A loop phenylalanine with acidic residues close by is the landmark of this site on a PQQ-like domain-containing protein from Mucilaginibacter. The partner is a 73-residue minibinder that meets it with two helices. All structures and outcomes here are model predictions, untested by experiment.

Target sequence: MKIHRFDIGTYSVEIDCAPPPYNPKSTGNANVYNALYFVESEYRHPSVYQISTFLSDNLLKRILIGAMGGATTVHENSFITEKDRLVICCSDTIFCLQTPDLSLLWKTKADDVTCFQIFKYQSDYIIHGEVEISRLSHNGDILWHQGGADIFTEEFKITDNYIYATDFGYRKYMFDFDGNNIS

Starting binder: REEERERLLALLVKVFKAYISFLRRFFKRKEREAAASRSGVSFSAEDREELREGFENFVSSASYILAELRALD

Modelled complex:
């Protein structure tokens, strides 16, 4: 799915993971944006998302986010909506945006290559990264991070008591929420 | 500038890592599919497009970084 749309309270959010190319030095861009939140370059990223908020079908804000790690798409476990914020994986970076105005609260490079999934844990976030699993505070600070023998590309799940991960070679890992290996 | 050159070189390494990881994940998925269906590996039109897009993203990113590096001399 290229476009994801959902409601937060009285407004709706739309995420387009394949927006038209954008060059800030050009007058020929298809869309106008309230803000551009790019990690590296001003106008070239392999993962770029257009995010829009609406009230009763009226556009409130529209922005771009982008990063230059591994390419990502949007899916049910790649973002979290909360009362006043959207927290989303894009490439190697987690972006935390205030809603509905889409101002950037923080951004954190949570993996060396790719952030696959994000989960809420208490006031914090657990990030399933390709290279590492990490816990980020509500303010985007990395509380801990843990790698394995290879990239975490296989089964991943969070239970009430532990984080379960499986790497490329099918090695199995269990971590508690304080980042201790309890396998 | 030396700091910017080091940043761009590190970024180029990341781009290569991302592409290699993409290829590893893609072919592992294809291997899994072949095993589940008890057939040889086959590539759909969707598979070929995915491979094309992955390669184009890699070339685009690497070319951009190399151009930036060239501009620093």
């Amino acid at each position: 799915m290229k476009i994801h749309r959902f409601d937060i309270g009285t407004y709706s959010v739309e995420i387009d993971c394949a927006p038209p190319p954008y060059n800030p030095k050009s007058t020929g861009n298809a869309n106008v944006y309230n803000a551009l939140y790019f990690v590296e370059s001003e106008y070239r990223h392999p993962s770029v998302y257009q995010i829009s908020t609406f009230l009763s079908d009226n556009l409130l804000k529209r922005i771009l986010i982008g990063a230059m790690g591994g390419a990502t798409t949007v899916h049910e476990n790649s973002f979290i909506t909360e009362k006043d914020r959207l927290v989303i994986c894009c490439s190697d970076t987690i972006f935390c945006l205030q809603t509905p105005d889409l101002s950037l609260l923080w951004k954190t490079k949570a993996d060396d290559v790719t952030c696959f999934q994000i989960f809420k844990y208490q006031s914090d976030y657990i990030i399933h990264g390709e290279v590492e699993i990490s816990r980020l505070s509500h303010n985007g600070d990395i509380l801990w991070h843990q790698g394995g023998a290879d990239i975490f590309t296989e089964e991943f799940k969070i239970t009430d008591n532990y984080i379960y991960a499986t790497d490329f070679g099918y090695r199995k890992y269990m971590f508690d929420f304080d980042g201790n290996n309890i396998s | 500038r030396e700091e910017e050159r080091e940043r761009l070189l590190a970024l180029l390494v990341k781009v290569f890592k991302a592409y290699i990881s993409f290829l590893r994940r893609f072919f592992k998925r294809k291997e899994r599919e072949a095993a589940a269906s008890r057939s040889g590996v086959s590539f759909s039109a969707e598979d070929r497009e995915e491979l094309r897009e992955g390669f184009e993203n890699f070339v685009s990113s690497a070319s951009y970084i190399l151009a930036e590096l060239r501009a620093l001399d």

Helix 1 of the binder lays arginines and lysines along the target's E40, D92, D112, E130, D150 and E154 and against the phenylalanine, F168. Helix 2 lies near target S41, R44 and M68. Each trial alters the template, meaning the best binder up to that point, and is compared with it. Substitutions always refer to the binder.

The first trial, S60D, replaces a helix 2 serine that rests against target R44 and hydrogen-bonds to it. Computed binding stays about level, and the serine is kept. The aspartate forms a salt bridge with R44, so one polar contact seems simply to stand in for another.

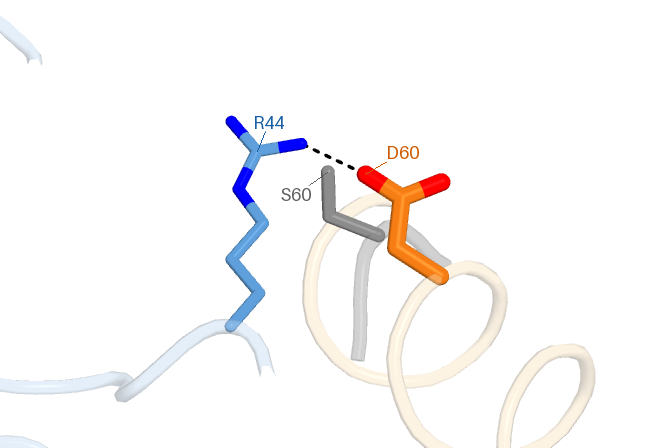
S60D beside target R44, with the old side chain in gray, the new one in orange and target residues in blue. In every panel, a dashed line is a polar contact in that particular model; only those that persist from model to model count as bonds in the text.

S21K changes a helix 1 serine that hydrogen-bonds to target E130. The variant is expected to be a much weaker binder, and the model cannot place it reliably. Lysine could in principle pair with E130, but its charged tip may be poorly accommodated beside the hydrophobic target residues V113 and I151.

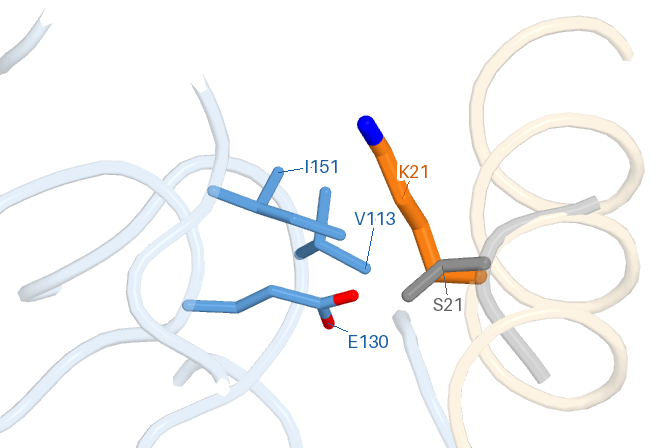
S21K with target V113, E130 and I151.

R24Y removes a helix 1 arginine that forms a salt bridge with target D150 and lies against F168. The calculation strongly disfavors it, and no dependable binding mode emerges. A tyrosine ring might suit F168, but it has no charge to offer D150, which is the likely cost.

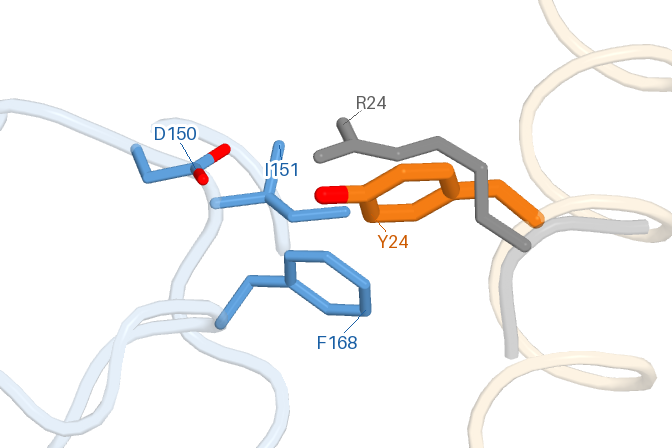
R24Y with target D150, I151 and F168.

R24S puts a small polar residue in place of the same arginine, the partner of target D150 and F168. Computed binding drops sharply, with the binder's placement again uncertain. Since neither a ring nor a short side chain serves, this position probably needs both reach and positive charge.

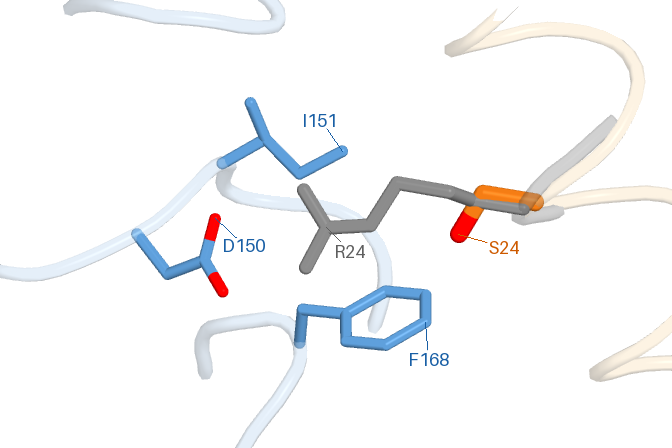
R24S laid onto the template's pose, with target D150, I151 and F168.

In K28Y, the outgoing helix 1 lysine pairs with target E154, hydrogen-bonds to the backbone of F168 and lies along the rings of F168 and Y170. This variant is predicted to bind far more weakly and has no trustworthy docked structure. Lysine offers a nonpolar stem to the rings and a charged tip to the acid and backbone, a combination tyrosine presumably cannot match.

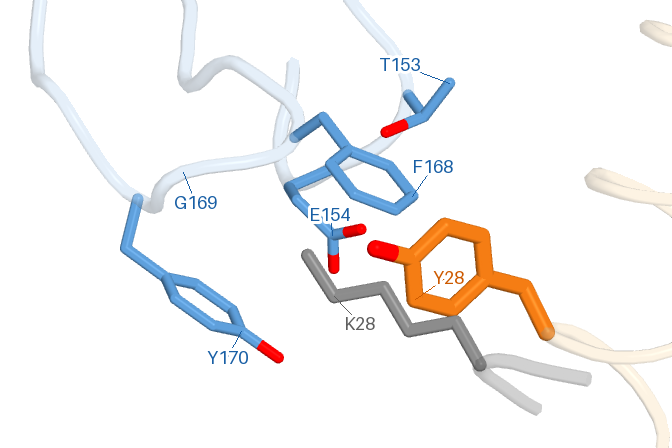
K28Y with target T153, E154, F168, G169 and Y170.

Y64H exchanges a helix 2 tyrosine that hydrogen-bonds to target S41 and leans on S41 and R44. The substitution is computed to be unfavorable. Histidine only grazes target E42, which suggests that it loses the tyrosine's hold on this loop without finding another.

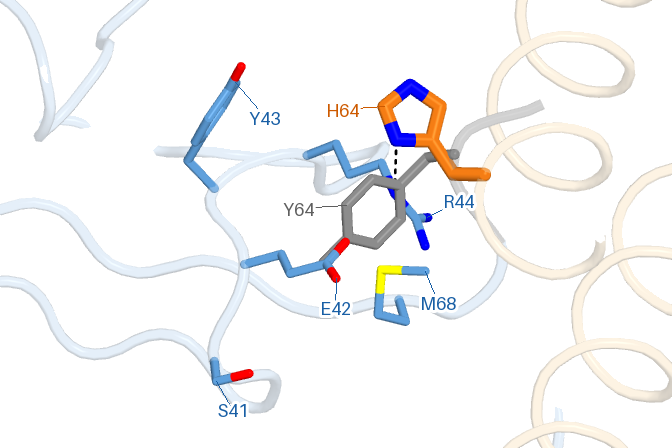
Y64H with target S41, E42, Y43, R44 and M68.

N57E alters a helix 2 asparagine in marginal contact with target R44 and A71. Computed binding goes down, so the asparagine stays. The glutamate does form a salt bridge with R44 and sits against R44 and P46, but binder K28 loses its salt bridge to target E154. That distant loss may outweigh the local gain.

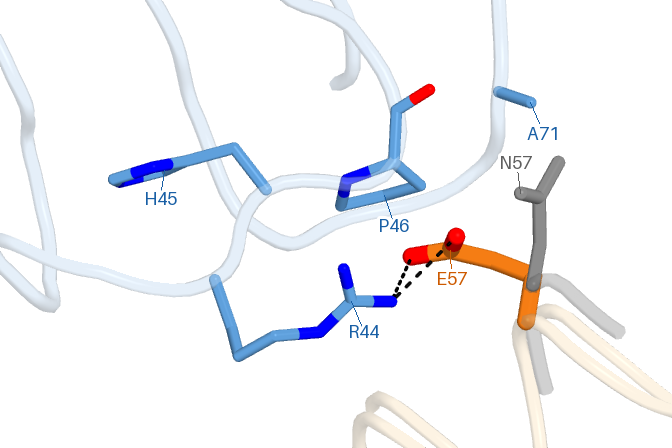
N57E with target R44, H45, P46 and A71.

A18Y replaces a helix 1 alanine that just brushes target G69, G70 and V113. The result is expected to be a far weaker binder. The tyrosine presses against G69 and V113, while binder L11 loses contact with target M68 and binder K14 with G69. The bulky ring probably props the helix away from the glycine loop.

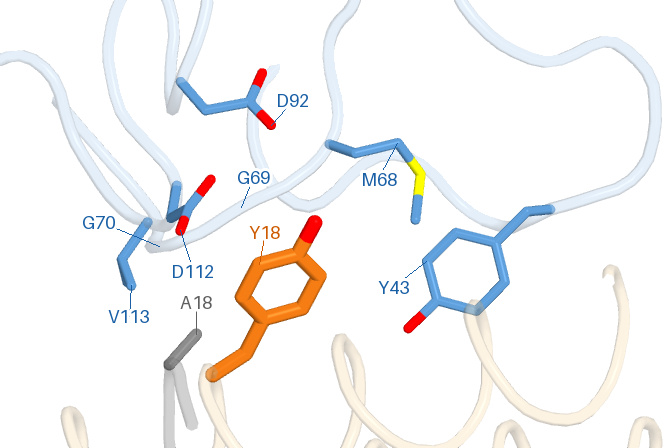
A18Y with target Y43, M68, G69, G70, D92, D112 and V113.

A18F tries a ring without the hydroxyl at that same alanine, next to target G69, G70 and V113. It is disfavored by the calculation, though less severely than tyrosine. The phenylalanine lies on G69 and G70, yet the extra contact brings no benefit. Glycines let a helix approach closely, and the gap appears better suited to a methyl group.

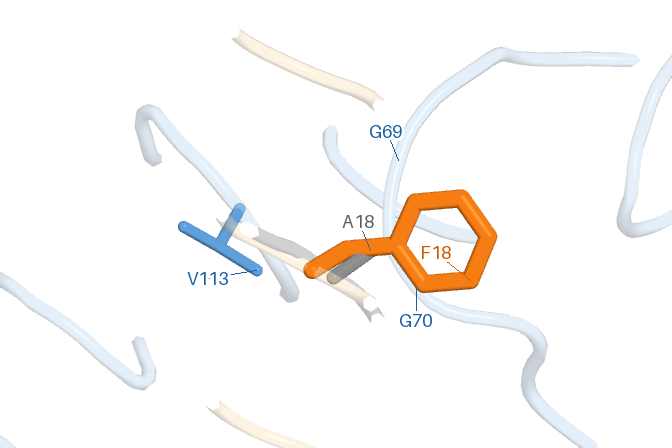
A18F with target G69, G70 and V113.

S21L returns to the serine that hydrogen-bonds to target E130. The variant is predicted to bind more tightly and becomes the template. Leucine nestles against target V113, E130 and I151. Covering this largely nonpolar patch is apparently worth more than the serine's hydrogen bond.

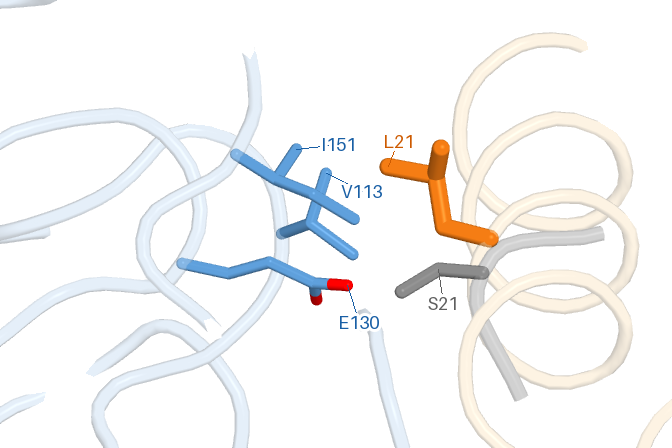
S21L with target V113, E130 and I151.

R7T shortens an arginine, early in helix 1, that forms a salt bridge with target E40. Computed binding goes down. Threonine makes no lasting contact with the target, so the lost ion pair is the likely cause.

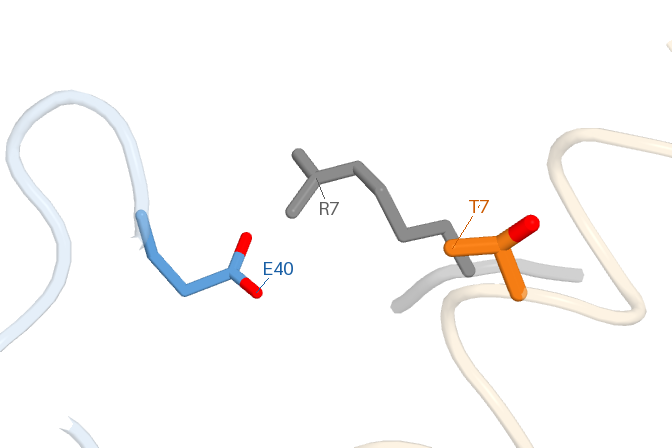
R7T beside target E40.

L11K replaces a helix 1 leucine that rests on target E40 and M68. The calculation disfavors the change. Lysine gains a salt bridge with E40 but gives up the contact with M68, and the binder's E68 now sits near the like-charged target E42. The new ion pair probably cannot make up for the lost nonpolar contact and added repulsion.

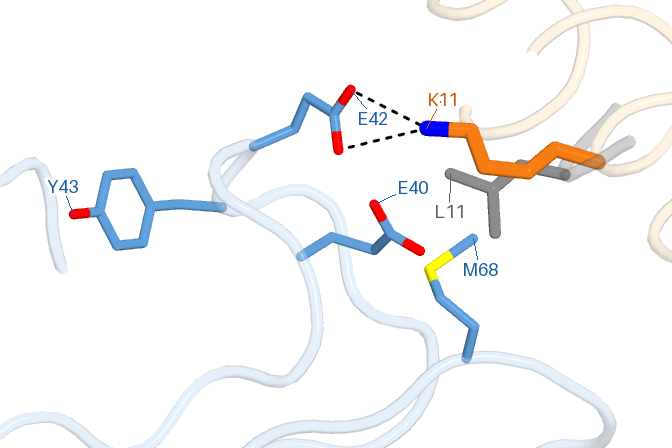
L11K with target E40, E42, Y43 and M68.

R7L puts a hydrophobic side chain in place of the arginine paired with target E40. This variant is expected to be a much weaker binder, and the model finds no convincing placement for it. Like threonine, leucine cannot pair with the acid, although the contacts do not explain why it fares worse.

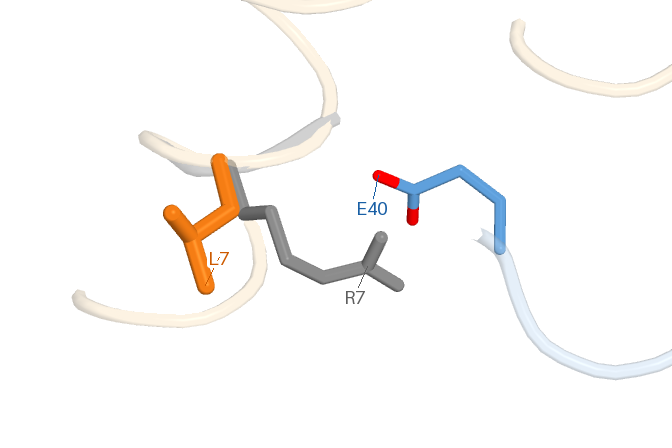
R7L laid onto the template's pose, beside target E40.

R48L+N57F changes two helix 2 residues, an arginine with no persistent target contact and the asparagine that skims target R44, P46 and A71. The pair is computed to be favorable, and both substitutions enter the template. Binder L48 stays clear of the target, while F57 lies across target R44, H45 and P46. Arginine, histidine and proline all offer good surfaces for an aromatic ring, making this a plausible source of the gain, but neither substitution is tested alone.

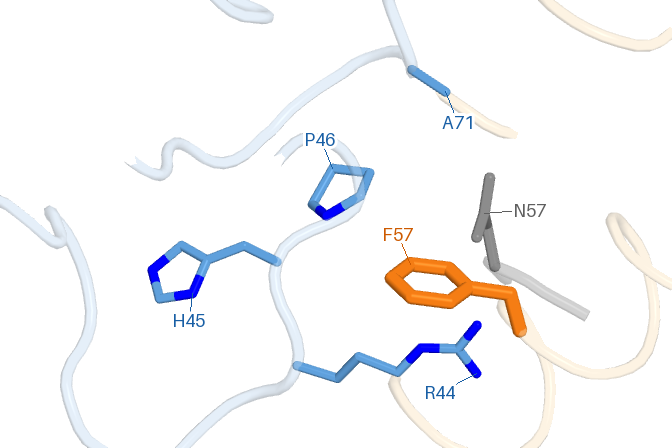
N57F with target R44, H45, P46 and A71.

E68D trims a methylene from a helix 2 glutamate that only lightly contacts target Y43. Computed binding goes up, and the aspartate is carried forward. It hydrogen-bonds to Y43 and sits against it. With the charge unchanged, the shorter side chain probably holds its carboxylate in a better position for the tyrosine.

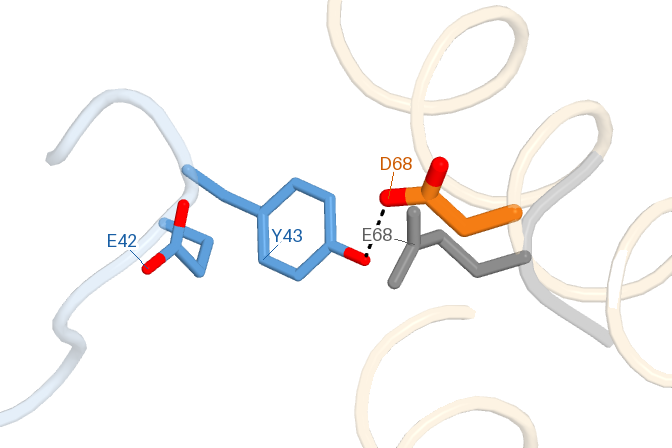
E68D with target E42 and Y43.

L21K swaps out the leucine that covers target V113, E130 and I151. The variant is predicted to bind much more weakly, with no reliable bound arrangement, so the leucine remains. The result echoes S21K and suggests that the patch suits a nonpolar side chain better than a charge, despite the nearby acid.

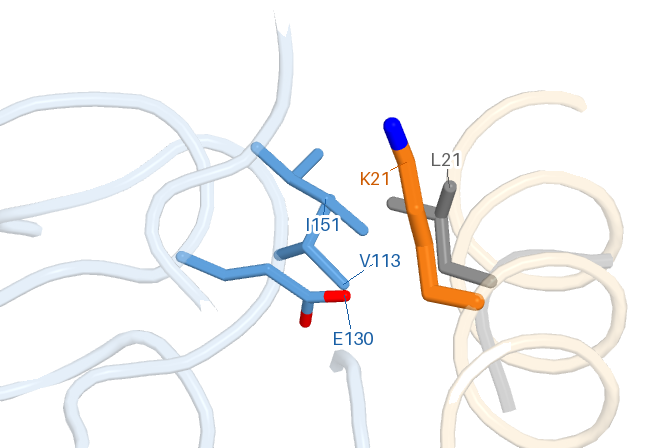
L21K with target V113, E130 and I151.

Y64Q revisits the helix 2 tyrosine, which in the current template lies against target Y43. Predicted binding is essentially unchanged, and the template keeps its tyrosine. Glutamine preserves the contact with Y43 and adds a hydrogen bond to the backbone of target E42. A ring thus seems dispensable here if the side chain still engages the loop, which histidine hardly does in the earlier template.

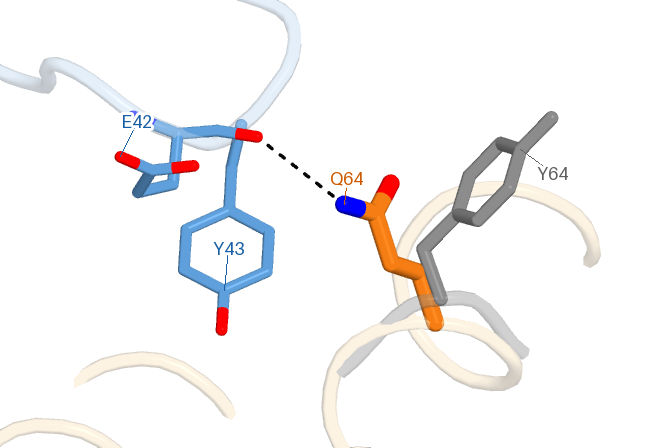
Y64Q with target E42 and Y43.

The best design overall carries S21L+R48L+N57F+E68D. It is expected to be a much stronger binder than the starting sequence, and its interface is modelled with confidence.

Final binder: REEERERLLALLVKVFKAYILFLRRFFKRKEREAAASRSGVSFSAEDLEELREGFEFFVSSASYILADLRALD

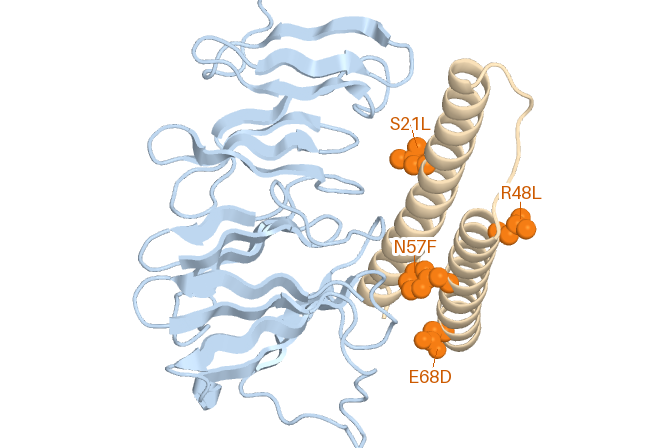
The final complex, with the target in pale blue, the binder in pale orange and the side chains that differ from the start as orange spheres.

For this target, the predictions favor long, positively charged side chains on helix 1 facing the acids: binder R7 at target E40, R24 at D150 and F168, and K28 at E154, F168 and Y170. Binder K14, K17, R25 and R32 add salt bridges in the model but are never varied. Between these charges, the calculation prefers leucine at binder position 11, against target M68 and Y43, and at position 21, over V113 and I151. Position 18 is best left small where it faces target G69.

On helix 2, the predictions favor aspartate at position 68 for target Y43 and, with the caveat that it arrives together with R48L, phenylalanine at 57 over target R44, H45 and P46. Position 60 tolerates serine or aspartate, and position 64 tyrosine or glutamine. The changes they argue against are loss of the charge at 7, 24 or 28, aromatic rings at 18, lysine at 11 or 21, glutamate at 57 and histidine at 64. None of the substitutions that creates a new salt bridge improves computed binding, whereas each favored variant adds close contact with nonpolar or aromatic target surface.